# Mutating a nanobody against a YigF family protein

The target was a YigF family translation initiation factor from Alphaproteobacteria.

Target sequence: MTRAKVPVNNSWGEAIGYSRAIRAGNIIIVSGTTATGPDGSLHPGDAEGQTIEILDRIGAVLRELDASIDDVVETRIFLRNMSDWEAVGKAHGAVFDKIRPSTTMVQAGALIDDSLLVEIAATAILAD

Starting nanobody, numbered sequentially rather than by an antibody scheme: QVQLVESGGGSVQPGESLRLSCQASGRTFSKLVMAWYRQAPGKQRELVARITIAGTPEYGDSAWGRFTISRDNTRNTVYLQMTSLNVEDTAVYYCNGINNFARKSDGNYEYWGRGTQVTVSS

Every structure and outcome here was a computed prediction, and none was measured at the bench.

## Step 1: phenylalanine in place of Ala54

Ala54, in the binder's CDR2, rested against the target's His43. With phenylalanine there, predicted affinity went sharply down. The model could not place the variant reliably, perhaps because the ring was too bulky for this spot.

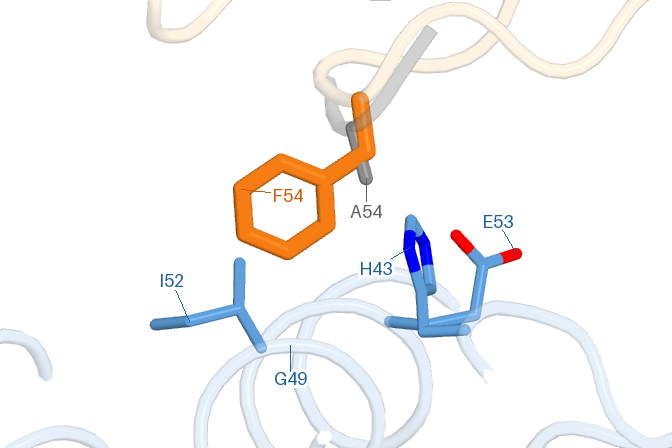
Phenylalanine (orange) in place of Ala54 (gray), with target residues His43, Gly49, Ile52 and Glu53 in blue. Dashes in these pictures mark polar contacts in a single prediction; only those that persist from model to model count as bonds in the text.

## Step 2: tryptophan in place of Phe101, tyrosine in place of Arg103

In CDR3, Phe101 touched the target's Leu55, Asp56 and Val95, while Arg103 formed a salt bridge with its Asp70. Introduced together, these mutations had essentially no effect on predicted binding, so the starting design remained the current lead.

Tryptophan kept the old contacts, reached the target's Ile52 and hydrogen-bonded to its Leu55 backbone. Tyrosine lay against target residues Ile69, Asp70 and Ile99. The extra packing may have offset the lost salt bridge.

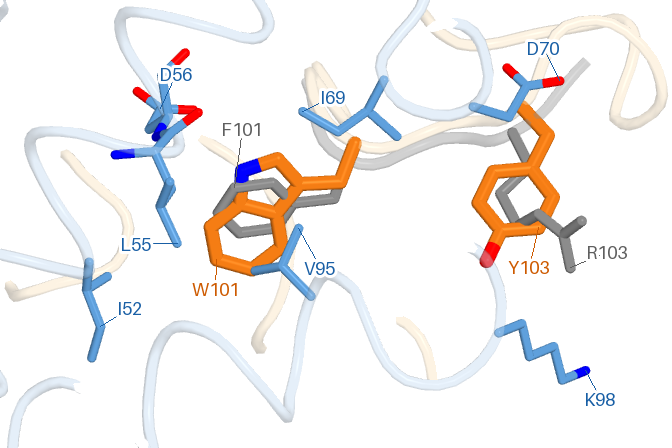
Tryptophan in place of Phe101 and tyrosine in place of Arg103, near the target's Leu55, Asp70 and Val95.

## Step 3: histidine in place of Phe101

This mutation put a smaller, more polar ring where Phe101 met the target's Leu55, Asp56 and Val95. The variant was predicted to be a worse binder than the current lead. Histidine kept those neighbours, touched the target's Ile69 and hydrogen-bonded to its Leu55 backbone, but this largely hydrophobic patch probably suited phenylalanine or tryptophan better.

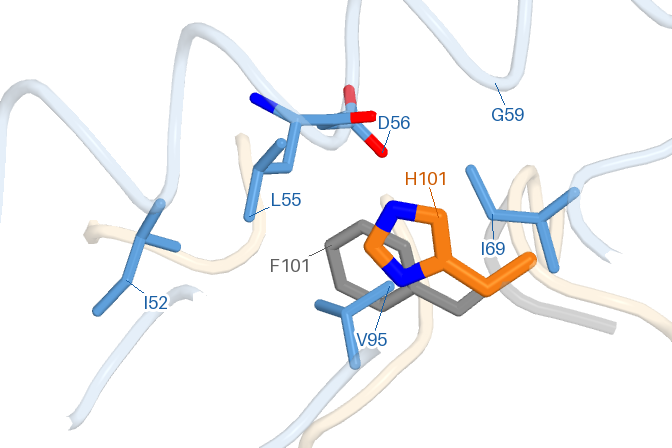
Histidine in place of Phe101, among the target's Leu55, Asp56, Ile69 and Val95.

## Step 4: lysine in place of Thr52

Thr52 in CDR2 only grazed the target's Glu53. With lysine, predicted affinity went up, and the variant became the current lead. The longer, positive side chain formed a salt bridge with that glutamate, which likely outweighed a lost contact between the binder's Lys104 and the target's Ser68.

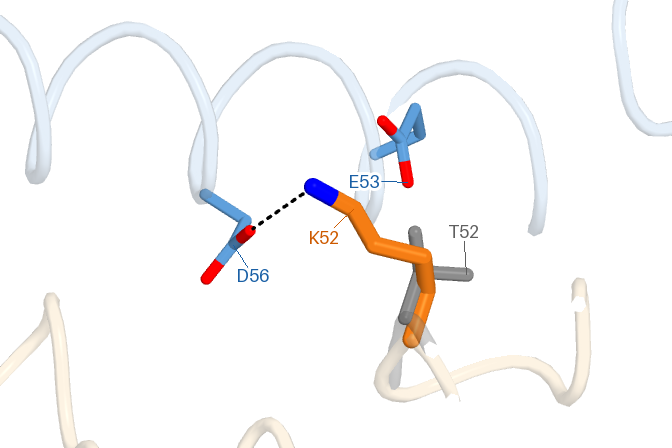
Lysine in place of Thr52, beside the target's Glu53 and Asp56.

## Step 5: threonine in place of Ser105

Ser105 in CDR3 made glancing contact with the target's Asp70. Introducing threonine left modelled binding about the same, and it was not kept. The contact stayed marginal, so the added methyl group apparently had little to press against.

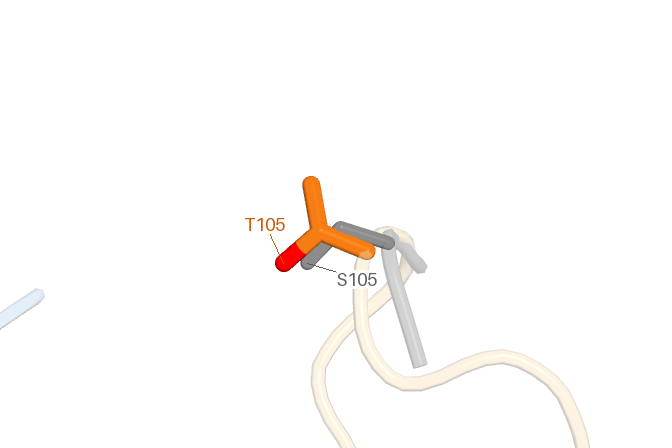
Threonine in place of Ser105, with no target residue near enough to draw.

## Step 6: threonine in place of Ala102

Ala102 in CDR3 brushed the target's Ser68 and Ile69. The threonine variant was predicted to bind about as well as the current lead, which stayed in place.

Threonine lightly touched target residues Arg63, Ala67 and Ser68. Nearby, the binder's Phe101 took over from Asn100 against the target's Gly59, and its Arg103 moved its packing from the target's Asp70 to Asp66. These looked like roughly even trades.

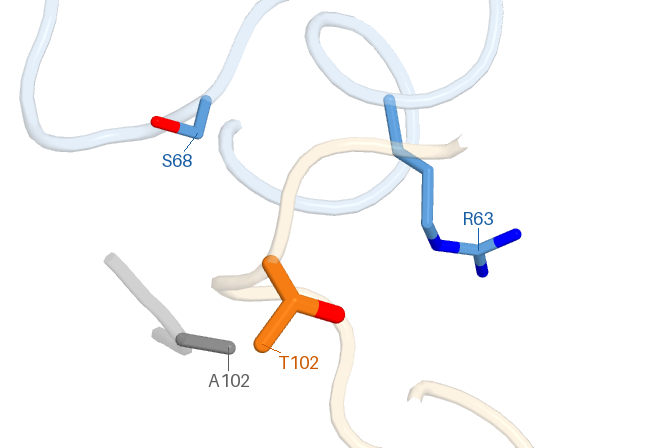
Threonine in place of Ala102, near the target's Arg63 and Ser68.

## Step 7: glycine in place of Arg103

The binder's Arg103 leaned on the target's Asp70 and paired with its charge. With glycine, computed affinity dropped steeply, and no dependable pose emerged. Tyrosine had been tolerated here alongside another mutation, so charge alone seemed an unlikely explanation. Removing the whole side chain probably cost packing and loosened CDR3.

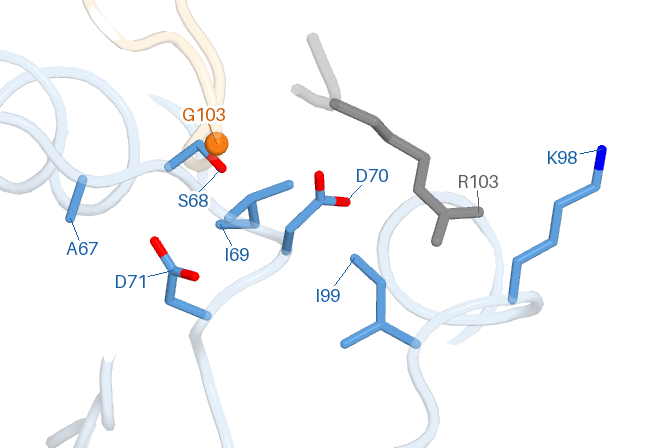
Glycine in place of Arg103, overlaid on the earlier pose near the target's Ile69, Asp70 and Ile99.

## Step 8: glutamine in place of Asn100

Asn100 in CDR3 hydrogen-bonded to the target's Asp56 and Arg63 and nestled against its Asp56, Gly59 and Ala60. In this binder, glutamine severely impaired predicted binding.

It kept the hydrogen bonds but lost contact with the target's Gly59 and Ala60, while neighbouring contacts rearranged. Small residues let a partner come very close to a helix, and an extra methylene probably spoiled that fit.

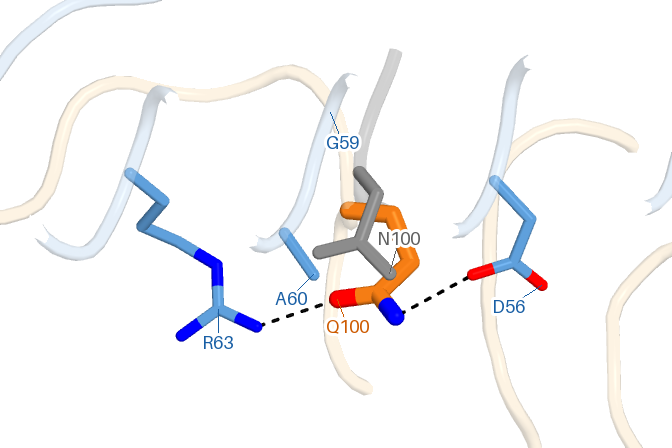
Glutamine in place of Asn100, facing the target's Asp56, Gly59, Ala60 and Arg63.

## Step 9: threonine in place of Ile98, isoleucine in place of Tyr109

Both CDR3 residues met the target's Arg63, Ile98 faintly and Tyr109 more fully. The double mutant was predicted to be a far worse binder than the current lead and could not be positioned with confidence. Losing the ring against arginine, or losing hydrophobic support for the loop, could have been responsible, but neither mutation was tested alone.

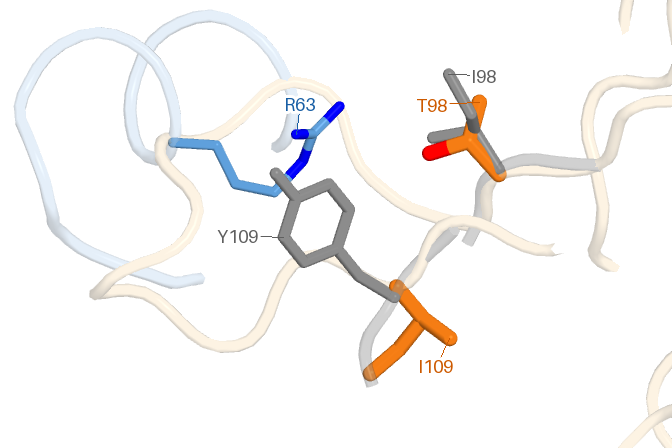
Threonine in place of Ile98 and isoleucine in place of Tyr109, overlaid on the earlier pose beside the target's Arg63.

## Step 10: aspartate in place of Lys52, threonine in place of Ile98

The binder's Lys52 held the salt bridge to the target's Glu53, and its Ile98 skimmed the target's Arg63. For this pair of mutations, predicted affinity fell a long way, with no trustworthy pose to inspect. Aspartate would be expected to repel the glutamate, although threonine in place of Ile98 also featured in the previous step and may have contributed.

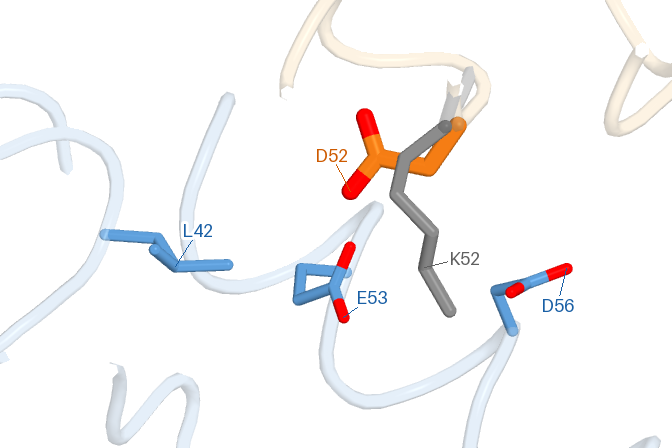
Aspartate in place of Lys52, overlaid on the earlier pose near the target's Leu42, Glu53 and Asp56.

## Step 11: phenylalanine in place of Asn100

The binder's Asn100 linked the target's Asp56 and Arg63 through hydrogen bonds. Putting phenylalanine there greatly weakened modelled binding.

The ring touched the target's Asp56 and Ile69 but could not supply those bonds. The pose shifted, and the binder's Ile53 and Ala54 lost their packing. The site seemed too tight and polar for a large hydrophobic group.

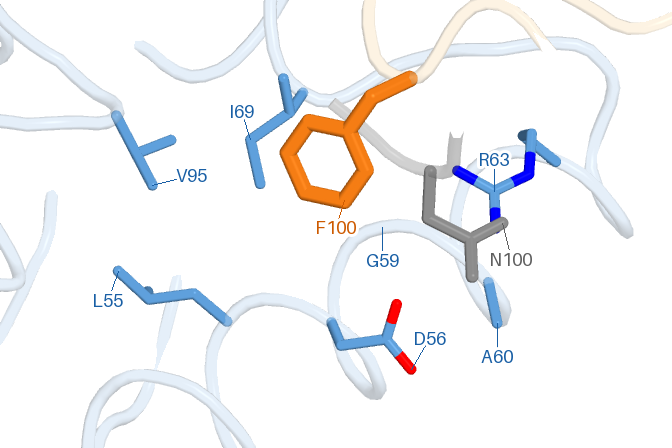
Phenylalanine in place of Asn100, with the target's Asp56, Arg63 and Ile69.

## Step 12: tyrosine in place of Thr56

Thr56 in CDR2 sat against the target's Leu42. The tyrosine variant was predicted to be a better binder than the current lead and replaced it.

Tyrosine touched the same leucine, plausibly covering it better with its broad ring. Meanwhile, the binder's Arg103 moved its packing from the target's Asp70 to Asp66 and Ala67 and hydrogen-bonded to the Asp66 backbone, so the gain may not have been purely local.

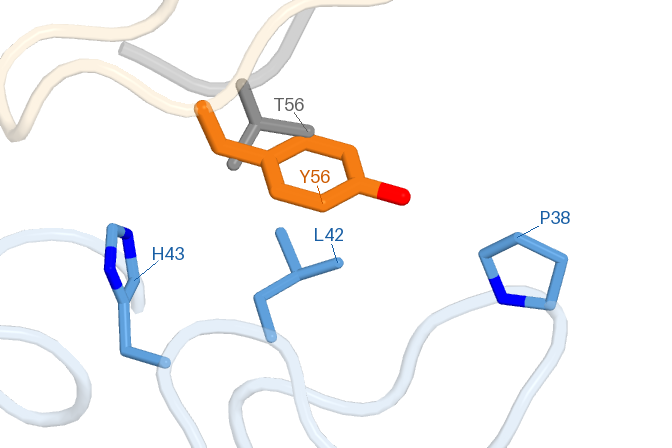
Tyrosine in place of Thr56, near the target's Pro38, Leu42 and His43.

## Step 13: isoleucine in place of both Ala54 and Arg103

The binder's Ala54 now touched the target's His43 and Ile52. Its Arg103 lay along target residues Asp66 to Ser68 and formed a salt bridge with Asp71. With both isoleucines, predicted affinity stayed about flat, and neither was carried forward.

The binder's Ile54 kept alanine's partners, while Ile103 settled against the target's Asp70, to which Lys104 regained a backbone hydrogen bond. This again suggested that a substantial uncharged side chain could stand in for arginine.

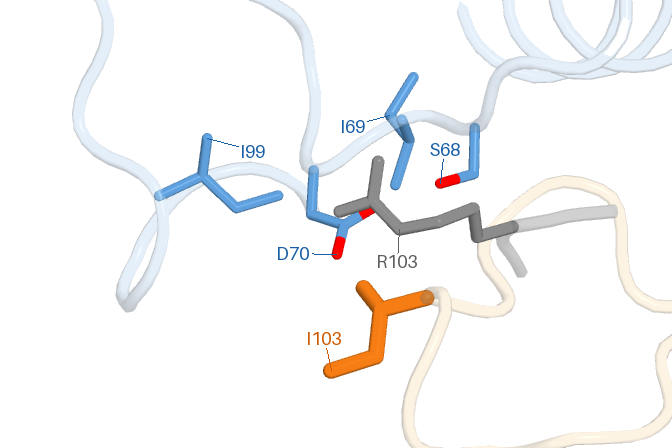
Isoleucine in place of Arg103, with the old binder overlaid on the new pose near the target's Ser68, Asp70 and Ile99.

## Step 14: glutamine in place of Asn100, with Tyr56 present

In the current lead, Asn100 hydrogen-bonded to the target's Asp56 and Arg63 and rested on its Asp56 and Ala60. Introduced into this background, glutamine badly impaired predicted binding.

It preserved the packing and still bonded to the target's Arg63, but lost the hydrogen bond to Asp56. The lost contacts differed from those in step 8, leaving excess length as the likeliest shared cause.

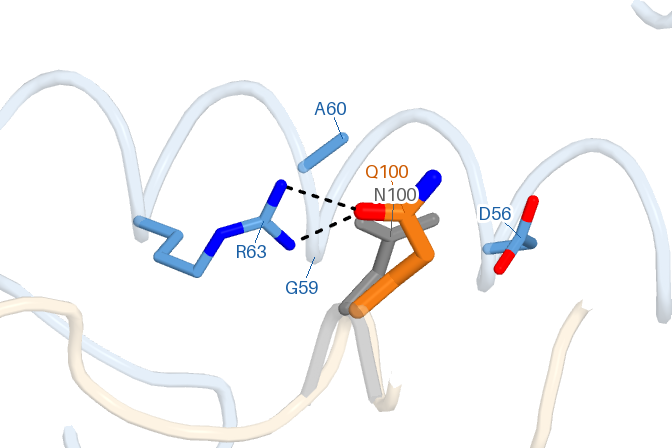
Glutamine in place of Asn100, beside the target's Asp56, Ala60 and Arg63.

## Step 15: asparagine in place of Lys52, aspartate in place of Tyr109

The binder's Lys52 paired with the target's Glu53, though close to the like charge of its Arg57. Tyr109 in CDR3 lay against the target's Arg63. The variant was predicted to bind less well than the current lead.

Asparagine hydrogen-bonded to the glutamate. The binder's Asp109 and Glu110 formed salt bridges with the target's Arg63, which lost its hydrogen bond to the binder's Asn100. The new charge pairs apparently did not repay what was given up, though the cost could not be assigned to either mutation.

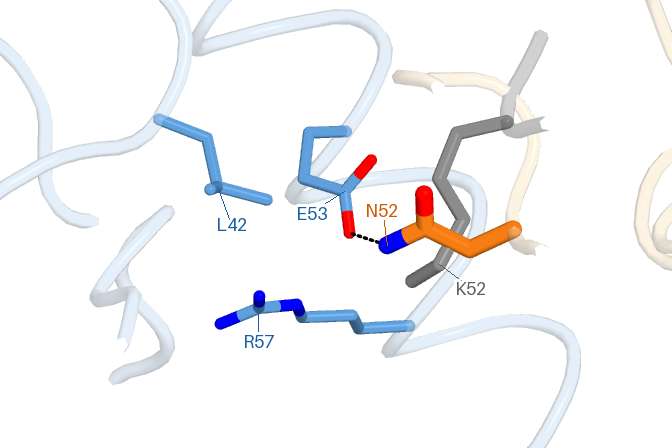
Asparagine in place of Lys52, near the target's Leu42, Glu53 and Arg57.

## Step 16: methionine in place of Lys31, proline in place of Gly107

Neither Lys31 in CDR1 nor Gly107 in CDR3 touched the target consistently. Together, the mutations improved predicted binding, and both joined the current lead.

Methionine just reached the target's Ile52 and Val95, while proline made no lasting contact. The pose shifted, bringing the binder's Ala54, Asn100 and Arg103 against the target's Gly49, Gly59 and Asp70, respectively, at the expense of some other contacts. These changes did not clearly explain the gain. Methionine may have suited the hydrophobic patch, or proline may have stiffened the loop.

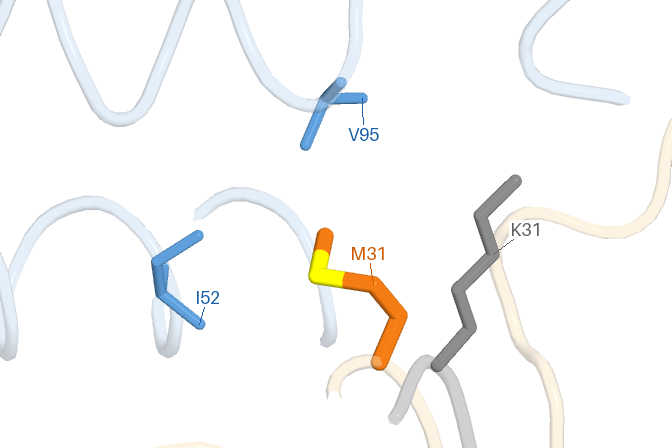
Methionine in place of Lys31, near the target's Ile52 and Val95.

## Step 17: histidine in place of Ile53

Ile53 in CDR2 pressed against the target's Ile52 and Asp56. With histidine, expected affinity went far down, and the model found no convincing pose. A flat, polar ring was probably a poor substitute for branched, hydrophobic packing.

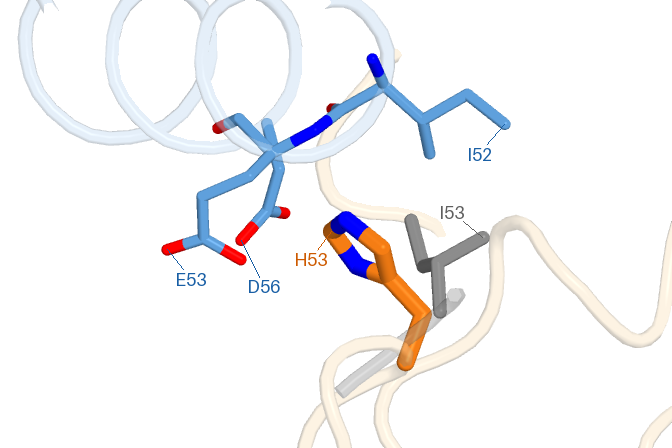
Histidine in place of Ile53, with the target's Ile52, Glu53 and Asp56.

## The resulting design and what the target wanted

The best design came from step 16 and was predicted to bind far better than the start, with a confidently modelled interface. It carried methionine in place of Lys31, lysine in place of Thr52, tyrosine in place of Thr56 and proline in place of Gly107.

Final sequence: QVQLVESGGGSVQPGESLRLSCQASGRTFSMLVMAWYRQAPGKQRELVARIKIAGYPEYGDSAWGRFTISRDNTRNTVYLQMTSLNVEDTAVYYCNGINNFARKSDPNYEYWGRGTQVTVSS

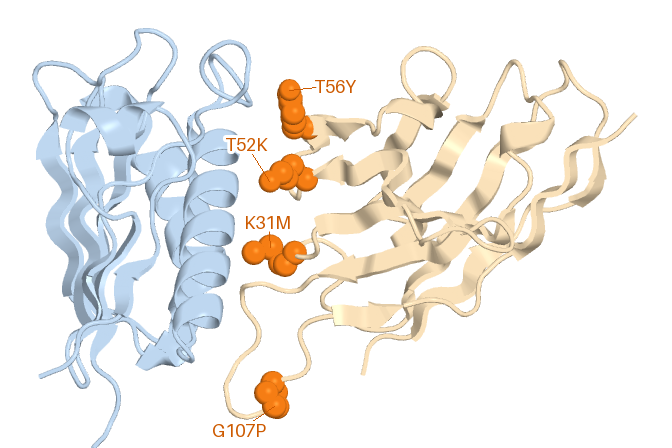
The final complex, with the target pale blue, the binder pale orange and the mutated side chains as orange spheres.

In CDR2, the predictions favored a positive side chain at position 52 for the target's Glu53, isoleucine at 53 against its Ile52, and tyrosine at 56 over its Leu42. In CDR3, they favored a compact asparagine at 100 between the target's Asp56 and Arg63, and a large hydrophobic ring at 101 against its Leu55 and Val95. The binder's Arg103 and Lys104 met the target's acidic Asp70 and Asp71, although bulk seemed to matter more than charge at 103. Its Tyr109 covered the target's Arg63, and its Met31 and Pro107 were supported only as a pair.

The predictions argued against phenylalanine at binder position 54, histidine at 53 or 101, larger residues at 100, and glycine at 103. Variants that replaced Lys52, Ile98 or Tyr109 also fared worse, though always as double mutants, so those warnings were less certain.